Side-chain preferences of a minibinder against a fungal AB hydrolase-1 protein

The starting design is a helical minibinder of 76 residues with no reliably predicted position on its target, an AB hydrolase-1 domain-containing protein from leotiomyceta. All structures and binding changes described here are computed rather than measured, and reflect how a predictive model judges each variant's interface.

Target sequence: MAPTVFFVPGLWEGPSVFNRVSSLLAKDGIKSEFATLRSTGTTSPGNPSMNDDILGIRADLEPIVARGEDVVLVLHSAGGFLGSAACEGLVAKHRRERGEKGGVVGIVFTAAGILEVGQPHPPMAAFTIIEGGGMYCRDPETALFGDLPQSERPALLASLKTQPAENWDNGTVSYCGWKDVPSVYLICEKDTVIPPPVQELCAALTGSRIERCSAGHVPQLSQPERVVEVIKGAIAEFSS

Starting binder sequence: SLMEQFEQILEEIKNGNYHPVTSFYRLNFILYAMTGGFDEMIELIDDAMEETDDEGKKDLLQAMKDLVEYWKEVKS

Predicted complex (target, then binder):
């Protein structure tokens, strides 16, 4: 049985950003599940931080693992460190040591950010505009959708959600899943949010096998077939 | 200033009080907001590389230099 693919989105986007990839995987008999970040669509004060998002991803992932399924994580942007942290105790080899079936067997990073244990998140000001209680992506048409056709951009821009203006980035990760499972990093060569040199560093830090594409920051929208190819190759690799 | 923030990152690396990923993301924040000064930043990075024999520091400083060159080209 092929592993379940579990998608973790980044900021400002919902899990629907993966719908094109998910539909293609389904045609090949590969099941998809999705995380929802608790912070997305919320505003300050009193709204979730990155650590609350980690807990929310974990809550979405645990039932899948509890069914005894093998899972491949696909982690986009901020989902890189959020999802990697969320799988603590849910890695297949650790569960097997406890006599349990299933768990996370590998990670695919797509234009993803990486944090090590205990490292503070960098300040967000260069990527964001603060309005009221919300934190928004700066110049989102160029930053997120610059490699997509002009005709698609208005609907994508209208679909973007906020994170809380304050304290979302006030936290650290306590676990790095990539230290315990194999990983593949898809470098997006036209990404201006996480530029290619930063992605190279992240890929090296995680010890990932490198794949590349000419996409911008959201390859699951602009090059879904390439993303599917990378995921399927990773599944085959992680199974051998 | 943005240049002062960059110089702070270099000082932290010199003193060993840094983490490569965090330093790199902070540099990216600075570069995204910068409108010039890229050649000066490259010179300061080259100077920092000359001052250390630590391979980890050299690797980070080279990645930082590549990032500055990337943003210089994008904004030219």
């Amino acid at each position: 049985m092929a592993p379940t693919v579990f998608f973790v989105p980044g900021l400002w986007e919902g899990p629907s950003v993966f719908n094109r990839v998910s539909s293609l995987l389904a045609k090949d008999g590969i099941k998809s599940e999705f995380a929802t970040l608790r912070s997305t669509g919320t505003t300050s004060p009193g709204n979730p931080s990155m650590n609350d998002d980690i807990l929310g991803i974990r809550a979405d992932l645990e039932p899948i693992v509890a069914r005894g399924e093998d899972v491949v994580l696909v982690l986009h942007s901020a989902g890189g460190f959020l999802g990697s942290a969320a799988c603590e105790g849910l890695v297949a080899k650790h569960r097997r040591e406890r006599g349990e079936k299933g768990g996370v067997v590998g990670i695919v990073f797509t234009a993803a950010g990486i944090l090590e244990v205990g490292q503070p998140h960098p300040p967000m000001a260069a990527f964001t505009i603060i309005e009221g209680g919300g934190m928004y992506c700066r110049d989102p048409e160029t930053a997120l959708f610059g490699d997509l056709p002009q005709s698609e951009r208005p609907a994508l821009l209208a679909s973007l959600k906020t994170q809380p203006a304050e304290n979302w980035d006030n936290g650290t990760v306590s676990y790095c899943g990539w230290k315990d499972v194999p990983s593949v990093y898809l470098i997006c060569e036209k990404d201006t949010v996480i530029p290619p040199p930063v992605q190279e560093l992240c890929a090296a830090l995680t010890g990932s096998r490198i794949e590349r594409c000419s996409a911008g920051h959201v390859p699951q929208l602009s090059q879904p077939e390439r993303v599917v190819e990378v995921i399927k190759g990773a599944i085959a690799e992680f199974s051998s | 200033s943005l240049m002062e923030q960059f110089e702070q990152i270099l000082e932290e690396i010199k003193n060993g009080n840094y983490h490569p990923v965090t330093s790199f993301y902070r540099l990216n924040f600075i570069l995204y907001a910068m409108t010039g000064g890229f050649d000066e930043m490259i010179e300061l990075i080259d100077d920092a590389m000359e001052e250390t024999d630590d391979e980890g520091k050299k690797d980070l400083l080279q990645a930082m230099k590549d990032l500055v060159e990337y943003w210089k080209e994008v904004k030219s």

Each candidate is made from the running best, initially the starting design. The first carries R26N in binder helix 2, where Arg26 has no assignable contacts. Predicted binding strength seems level with the running best, and the mutation is not kept. Asn26 only grazes target Pro122 and Pro123, probably too lightly to anchor the binder.

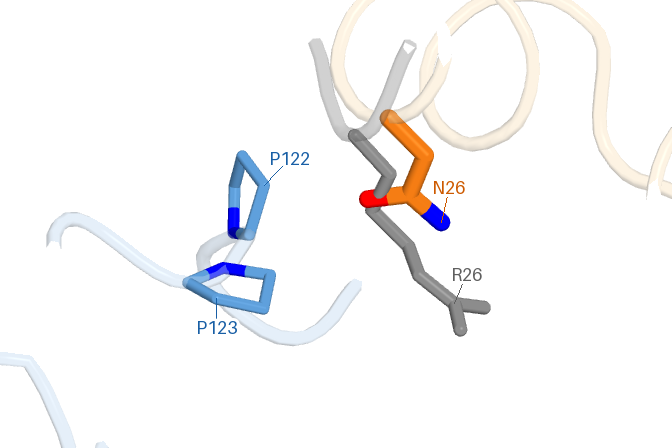
R26N beside target Pro122 and Pro123, with the old side chain in gray, the new one in orange and target residues in blue. Only one of the repeated predictions is pictured each time, with dashes for its possible hydrogen bonds; the text goes by what most predictions agree on, which may be fewer bonds.

The next candidate, F24L, changes Phe24 in the same helix, whose partners are likewise undefined. With F24L, the modelled complex seems far more tightly bound, and this becomes the running best. Leu24 rests against Val198 and Leu201 on a target helix. Leucine plausibly fits this nonpolar surface where the larger, rigid ring could not settle.

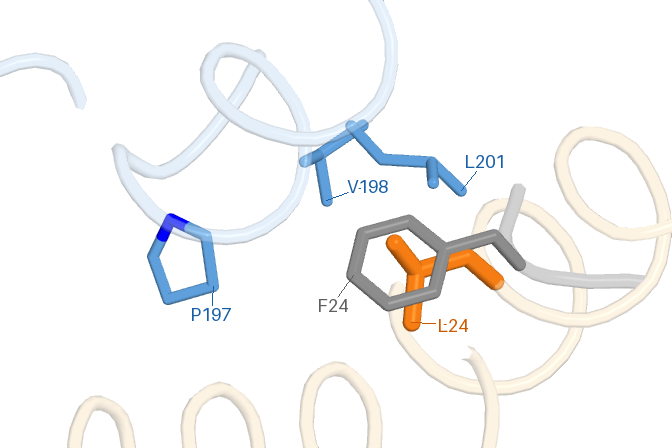
F24L with target Pro197, Val198 and Leu201.

V21L+Y32W enlarges two residues of helix 2: Val21, which touches target Leu205, and Tyr32, which touches target Ala126. The pair is predicted to be highly favorable to binding, and both are carried forward. Leu21 reaches target Ile114 and Leu201 as well as Leu205. Trp32 lies against target Phe127, Arg138 and Ala143 and hydrogen-bonds to the backbone of Thr192. Elsewhere, binder His19 gains contact with target Gln119, and binder Trp71 with target Thr192. Both larger side chains probably bury more surface, but their contributions cannot be separated.

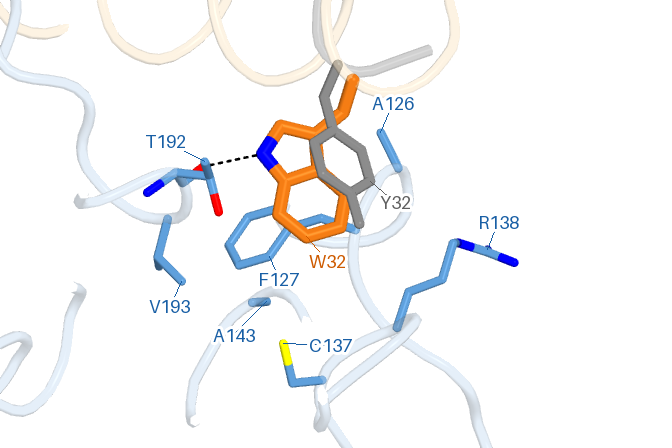
Y32W among target Ala126, Phe127, Arg138, Ala143 and Thr192.

In binder helix 4, A63Y replaces an alanine that only brushes target Pro197. Computed binding strength for this variant is higher than for the running best, which it replaces. Tyr63 lies against Glu200 and Leu201 of the target helix, suggesting that its ring spans a gap that a methyl group leaves open.

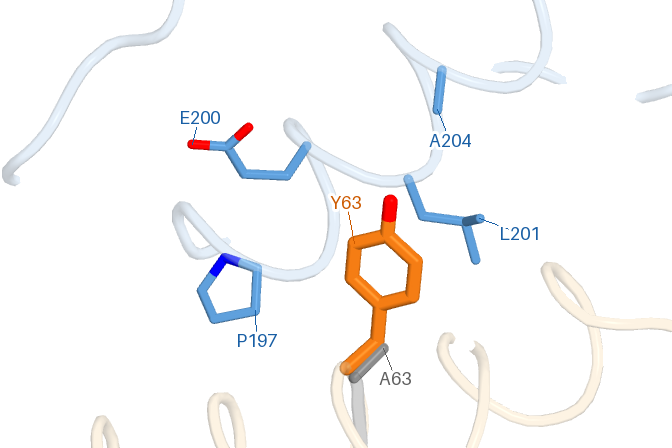
A63Y with target Pro197, Glu200, Leu201 and Ala204.

Y70D alters binder Tyr70, also in helix 4, which hydrogen-bonds to the backbone of target Asp191 and contacts Thr192, Pro195 and Pro196. With Y70D, the predicted complex seems more loosely bound, so tyrosine stays. Asp70 touches only target Pro197. A short, charged side chain is probably a poor cover for this proline-rich surface.

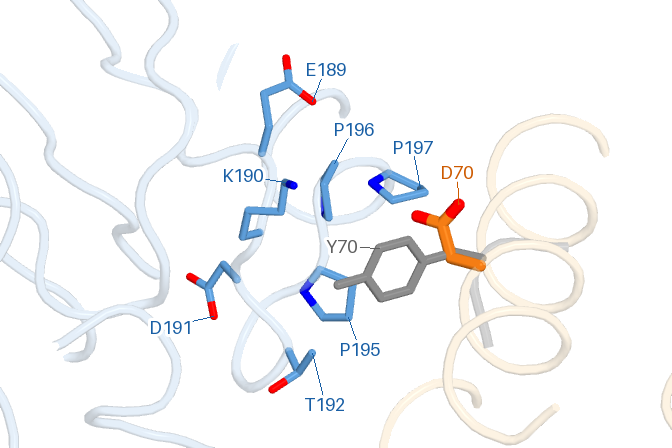
Y70D near target Asp191, Thr192 and Pro195 to Pro197.

L21F puts a ring in place of binder Leu21, which sits against target Ile114, Leu201 and Leu205. The mutation is predicted to be unfavorable to binding and is dropped. Phe21 keeps Ile114 but leaves both leucines for target Gly113, Leu115, Pro122, Val198 and Cys202. Binder Tyr25 switches its hydrogen bond from the backbone of target Ile114 to that of Val193, binder Pro20 meets target Leu201, and binder Tyr70 and Trp71 lose target Thr192. The ring appears to find room at the cost of shifting the wider interface.

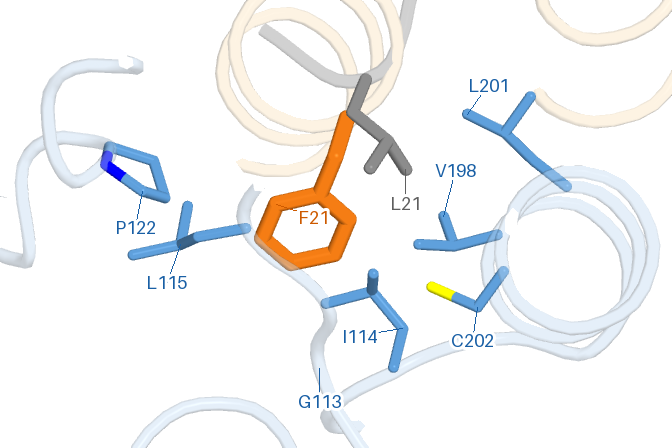
L21F among target Gly113, Ile114, Leu115, Pro122, Val198 and Cys202.

N28D introduces a charge in helix 2, where Asn28 hydrogen-bonds to the backbone of target Val193 and touches Pro195. Modelled binding strength seems about level with the running best, which is retained. Asp28 keeps Pro195 but loses the bond, as expected if the amide served as its donor. Other contacts are traded: binder Pro20 and Trp32 gain some, while His19 and Phe29 lose some. The bond may matter little, or the gains may offset its loss.

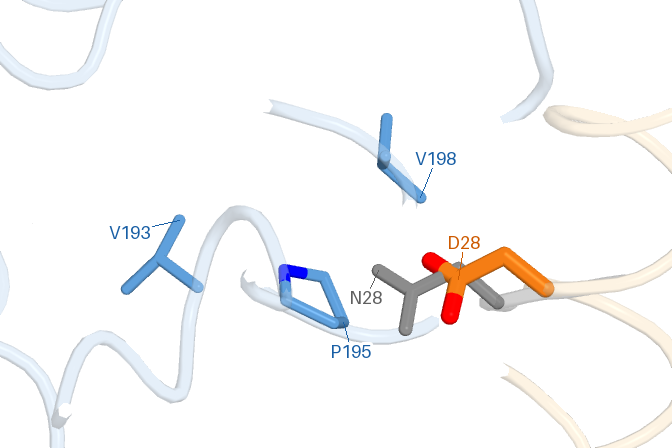
N28D with target Val193, Pro195 and Val198.

L67F enlarges Leu67 of helix 4, which nestles against target Pro195, Pro197 and Val198. With L67F, the complex is predicted to be far more loosely bound, and the mutation is discarded. The binder can no longer be placed reliably, so no new contacts can be assigned. The space that holds leucine may be too tight for a ring.

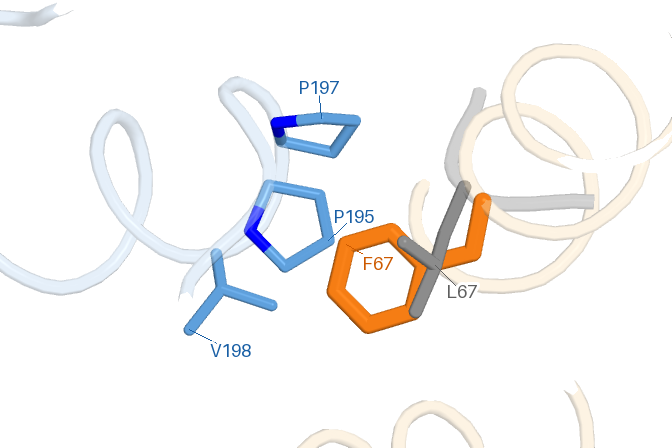
L67F with target Pro195, Pro197 and Val198.

Y63M substitutes a flexible chain for the binder tyrosine lying on target Glu200 and Leu201. In the prediction it seems strongly unfavorable to binding, and Tyr63 remains. Met63 retains Leu201 but not Glu200, which suggests that nonpolar contact with the leucine alone cannot replace the tyrosine's fit.

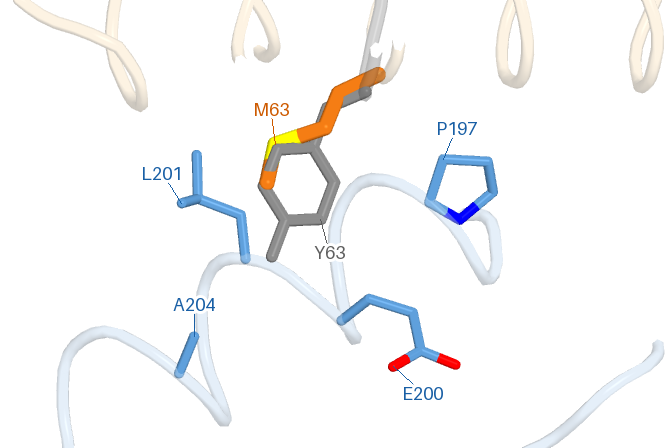
Y63M beside target Pro197, Glu200, Leu201 and Ala204.

Y25F+L67V trims a residue in each of helices 2 and 4. Binder Tyr25 hydrogen-bonds to the backbone of target Ile114 and touches Pro122 and Val198, while Leu67 meets target Pro195, Pro197 and Val198. Predicted binding strength is lower than for the running best, and neither mutation is kept. Phe25 adds target Ile194 and Cys202 but lacks the hydroxyl for the bond, and Val67 reaches only Pro197. Either loss could account for the decline.

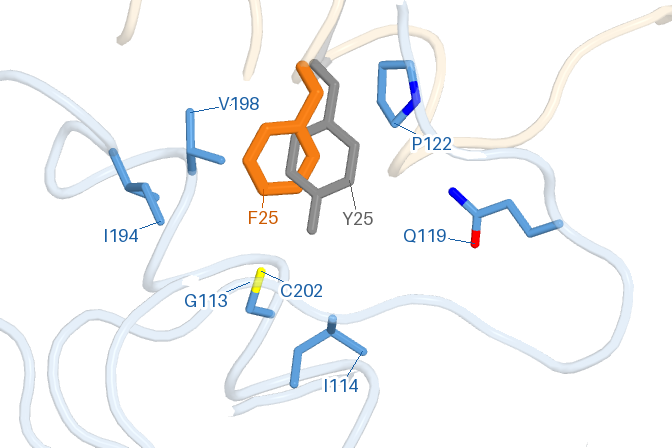
Y25F among target Ile114, Pro122, Ile194, Val198 and Cys202.

T22D+L67K places charges at binder Thr22, which hydrogen-bonds from helix 2 to target Gln119, and at Leu67 on its proline and valine patch. With both, the modelled complex seems far more loosely bound, and the pair is set aside. No dependable binding position remains. Burying lysine against nonpolar residues is a likely cost, although Asp22 may also contribute.

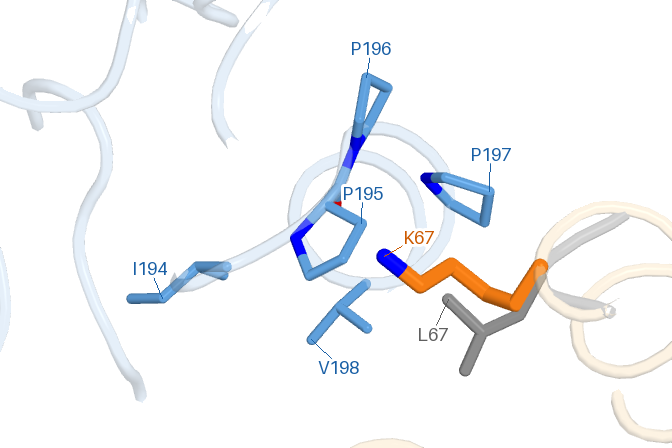
L67K, with the variant overlaid on the earlier design's pose, beside target Ile194 to Val198.

Y63W offers target Glu200 and Leu201 a larger aromatic group than that of binder Tyr63. It is computed to be strongly unfavorable to binding and is not adopted. Trp63 touches only Leu201. Aromatic character alone therefore seems insufficient, perhaps because the broader indole cannot lie as tyrosine does.

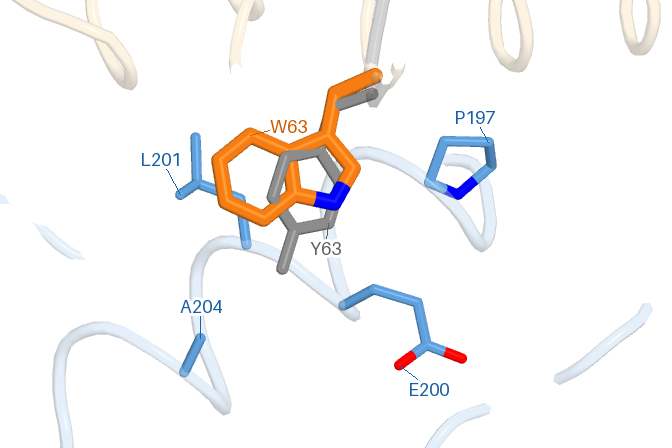
Y63W with target Pro197, Glu200, Leu201 and Ala204.

Y63K exchanges the same tyrosine, on target Glu200 and Leu201, for a positive charge. Expected binding strength is lower than for the running best, which stands. Although lysine could in principle pair with the glutamate, Lys63 contacts only Leu201. Losing Glu200 may again be the cost, but the contacts do not explain why lysine fares less badly than methionine or tryptophan.

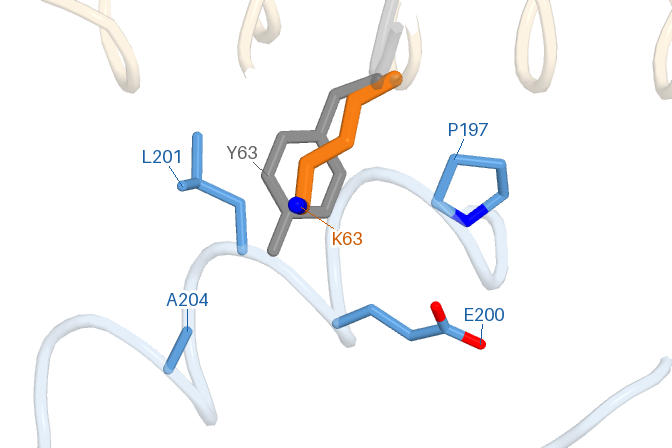
Y63K near target Pro197, Glu200, Leu201 and Ala204.

L21P+F29Y changes helix 2 at Leu21, which touches target Ile114, Leu201 and Leu205, and at Phe29, which touches target loop residues Pro122, Pro123 and Phe127. With this pair, the predicted complex seems more loosely bound, and the running best is unchanged. Pro21 retains only Leu205, and Tyr29 only Phe127. Binder Thr22 gains target Pro122, but binder His19 loses its hydrogen bond and packing with target Glu116, and binder Tyr70 loses target Thr192. Proline's short reach and constrained backbone may be responsible, though this candidate alone cannot show it.

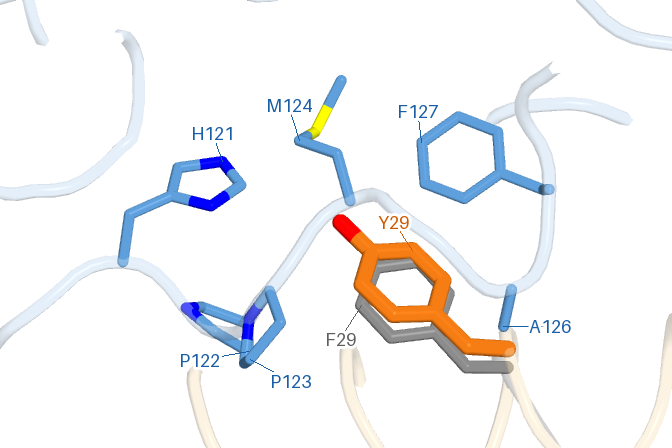
F29Y, in the L21P+F29Y variant, with target Pro122, Pro123, Ala126 and Phe127.

F29Y is then made alone, adding a hydroxyl to the ring that faces target Pro122, Pro123 and Phe127. It seems inconsequential for predicted binding and is not carried forward. Tyr29 preserves the same contacts, so the hydroxyl is apparently tolerated. This points to Pro21 as the likely liability in the preceding pair.

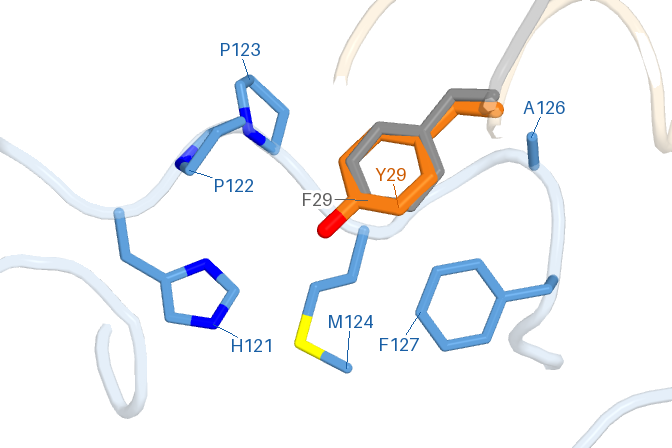
F29Y alone with target Pro122, Pro123, Ala126 and Phe127.

Y70L removes the binder tyrosine that bonds to the backbone of target Asp191 and covers Thr192, Pro195 and Pro196. Computed binding strength seems level with the running best, so Tyr70 stays. Leu70 makes no hydrogen bond but lies along target Pro195, Pro196 and Pro197. Set beside Y70D, this suggests that nonpolar coverage of the prolines matters more than the bond.

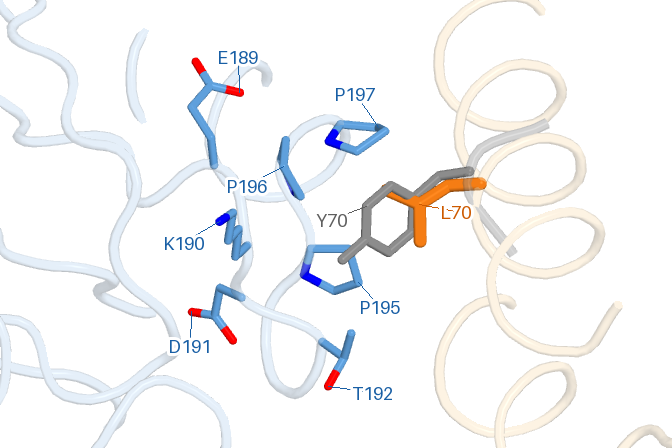
Y70L near target Asp191, Thr192 and Pro195 to Pro197.

F29N+Y70F puts a small amide in place of binder Phe29, on target Pro122, Pro123 and Phe127, and removes the hydroxyl of binder Tyr70, the partner of target Asp191. With both, the modelled complex seems more tightly bound and becomes the running best. Asn29 touches target Pro123 and Ala126 and hydrogen-bonds to the latter's backbone. Phe70 gives up Asp191 but keeps target Thr192, Pro195 and Pro196. Binder Leu21, Arg26 and Val74 gain target Cys202, Pro123 and Thr192, respectively, while binder His19 loses its packing with target Glu116. A new bond combined with preserved proline coverage could explain the gain, but neither mutation is tested alone.

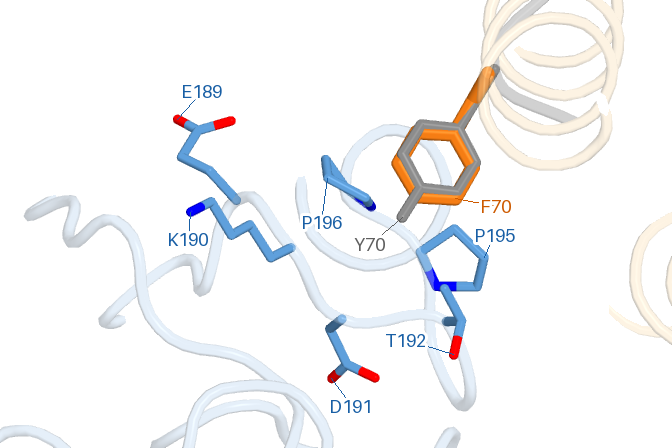
Y70F with target Asp191, Thr192, Pro195 and Pro196.

The best design overall is thus V21L+F24L+F29N+Y32W+A63Y+Y70F, which has a confidently modelled interface and is predicted to bind far better than the start.

Final binder sequence: SLMEQFEQILEEIKNGNYHPLTSLYRLNNILWAMTGGFDEMIELIDDAMEETDDEGKKDLLQYMKDLVEFWKEVKS

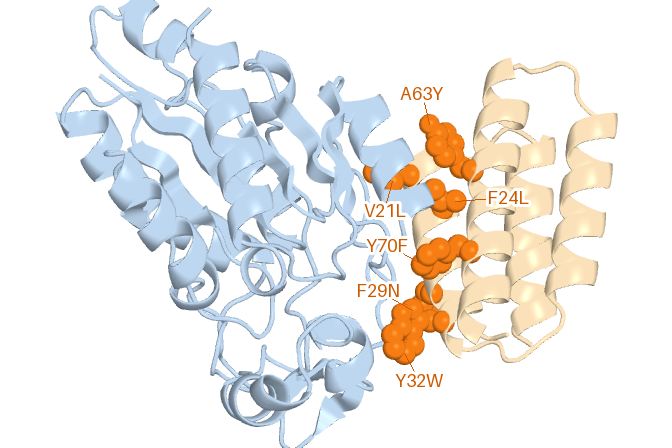
The final complex, with the target in pale blue, the binder in pale orange and side chains that differ from the start as orange spheres.

The predictions favor a binder whose helices 2 and 4 cover the target's largely nonpolar stretch from Pro195 to Leu205 with closely sized side chains. On the binder, this means leucine at positions 21, 24 and 67, tyrosine at 63 to reach both target Glu200 and Leu201, and a sizeable hydrophobic group at 70. Toward the target's loops, the favored design presents Trp32 and Asn29, each hydrogen-bonded to backbone, although each arrives with another mutation. Binder His19, Thr22, Tyr25 and Asn28 supply further hydrogen bonds, none shown to be essential by itself.

The predictions disfavor phenylalanine at binder positions 21, 24 and 67, aspartate at 70, and methionine, tryptophan or lysine at 63. Proline at 21 is probably also best avoided, while the evidence against valine or lysine at 67 comes only from paired mutations. Across this surface, they favor a side chain of the fitting shape over one that is merely larger or more hydrophobic.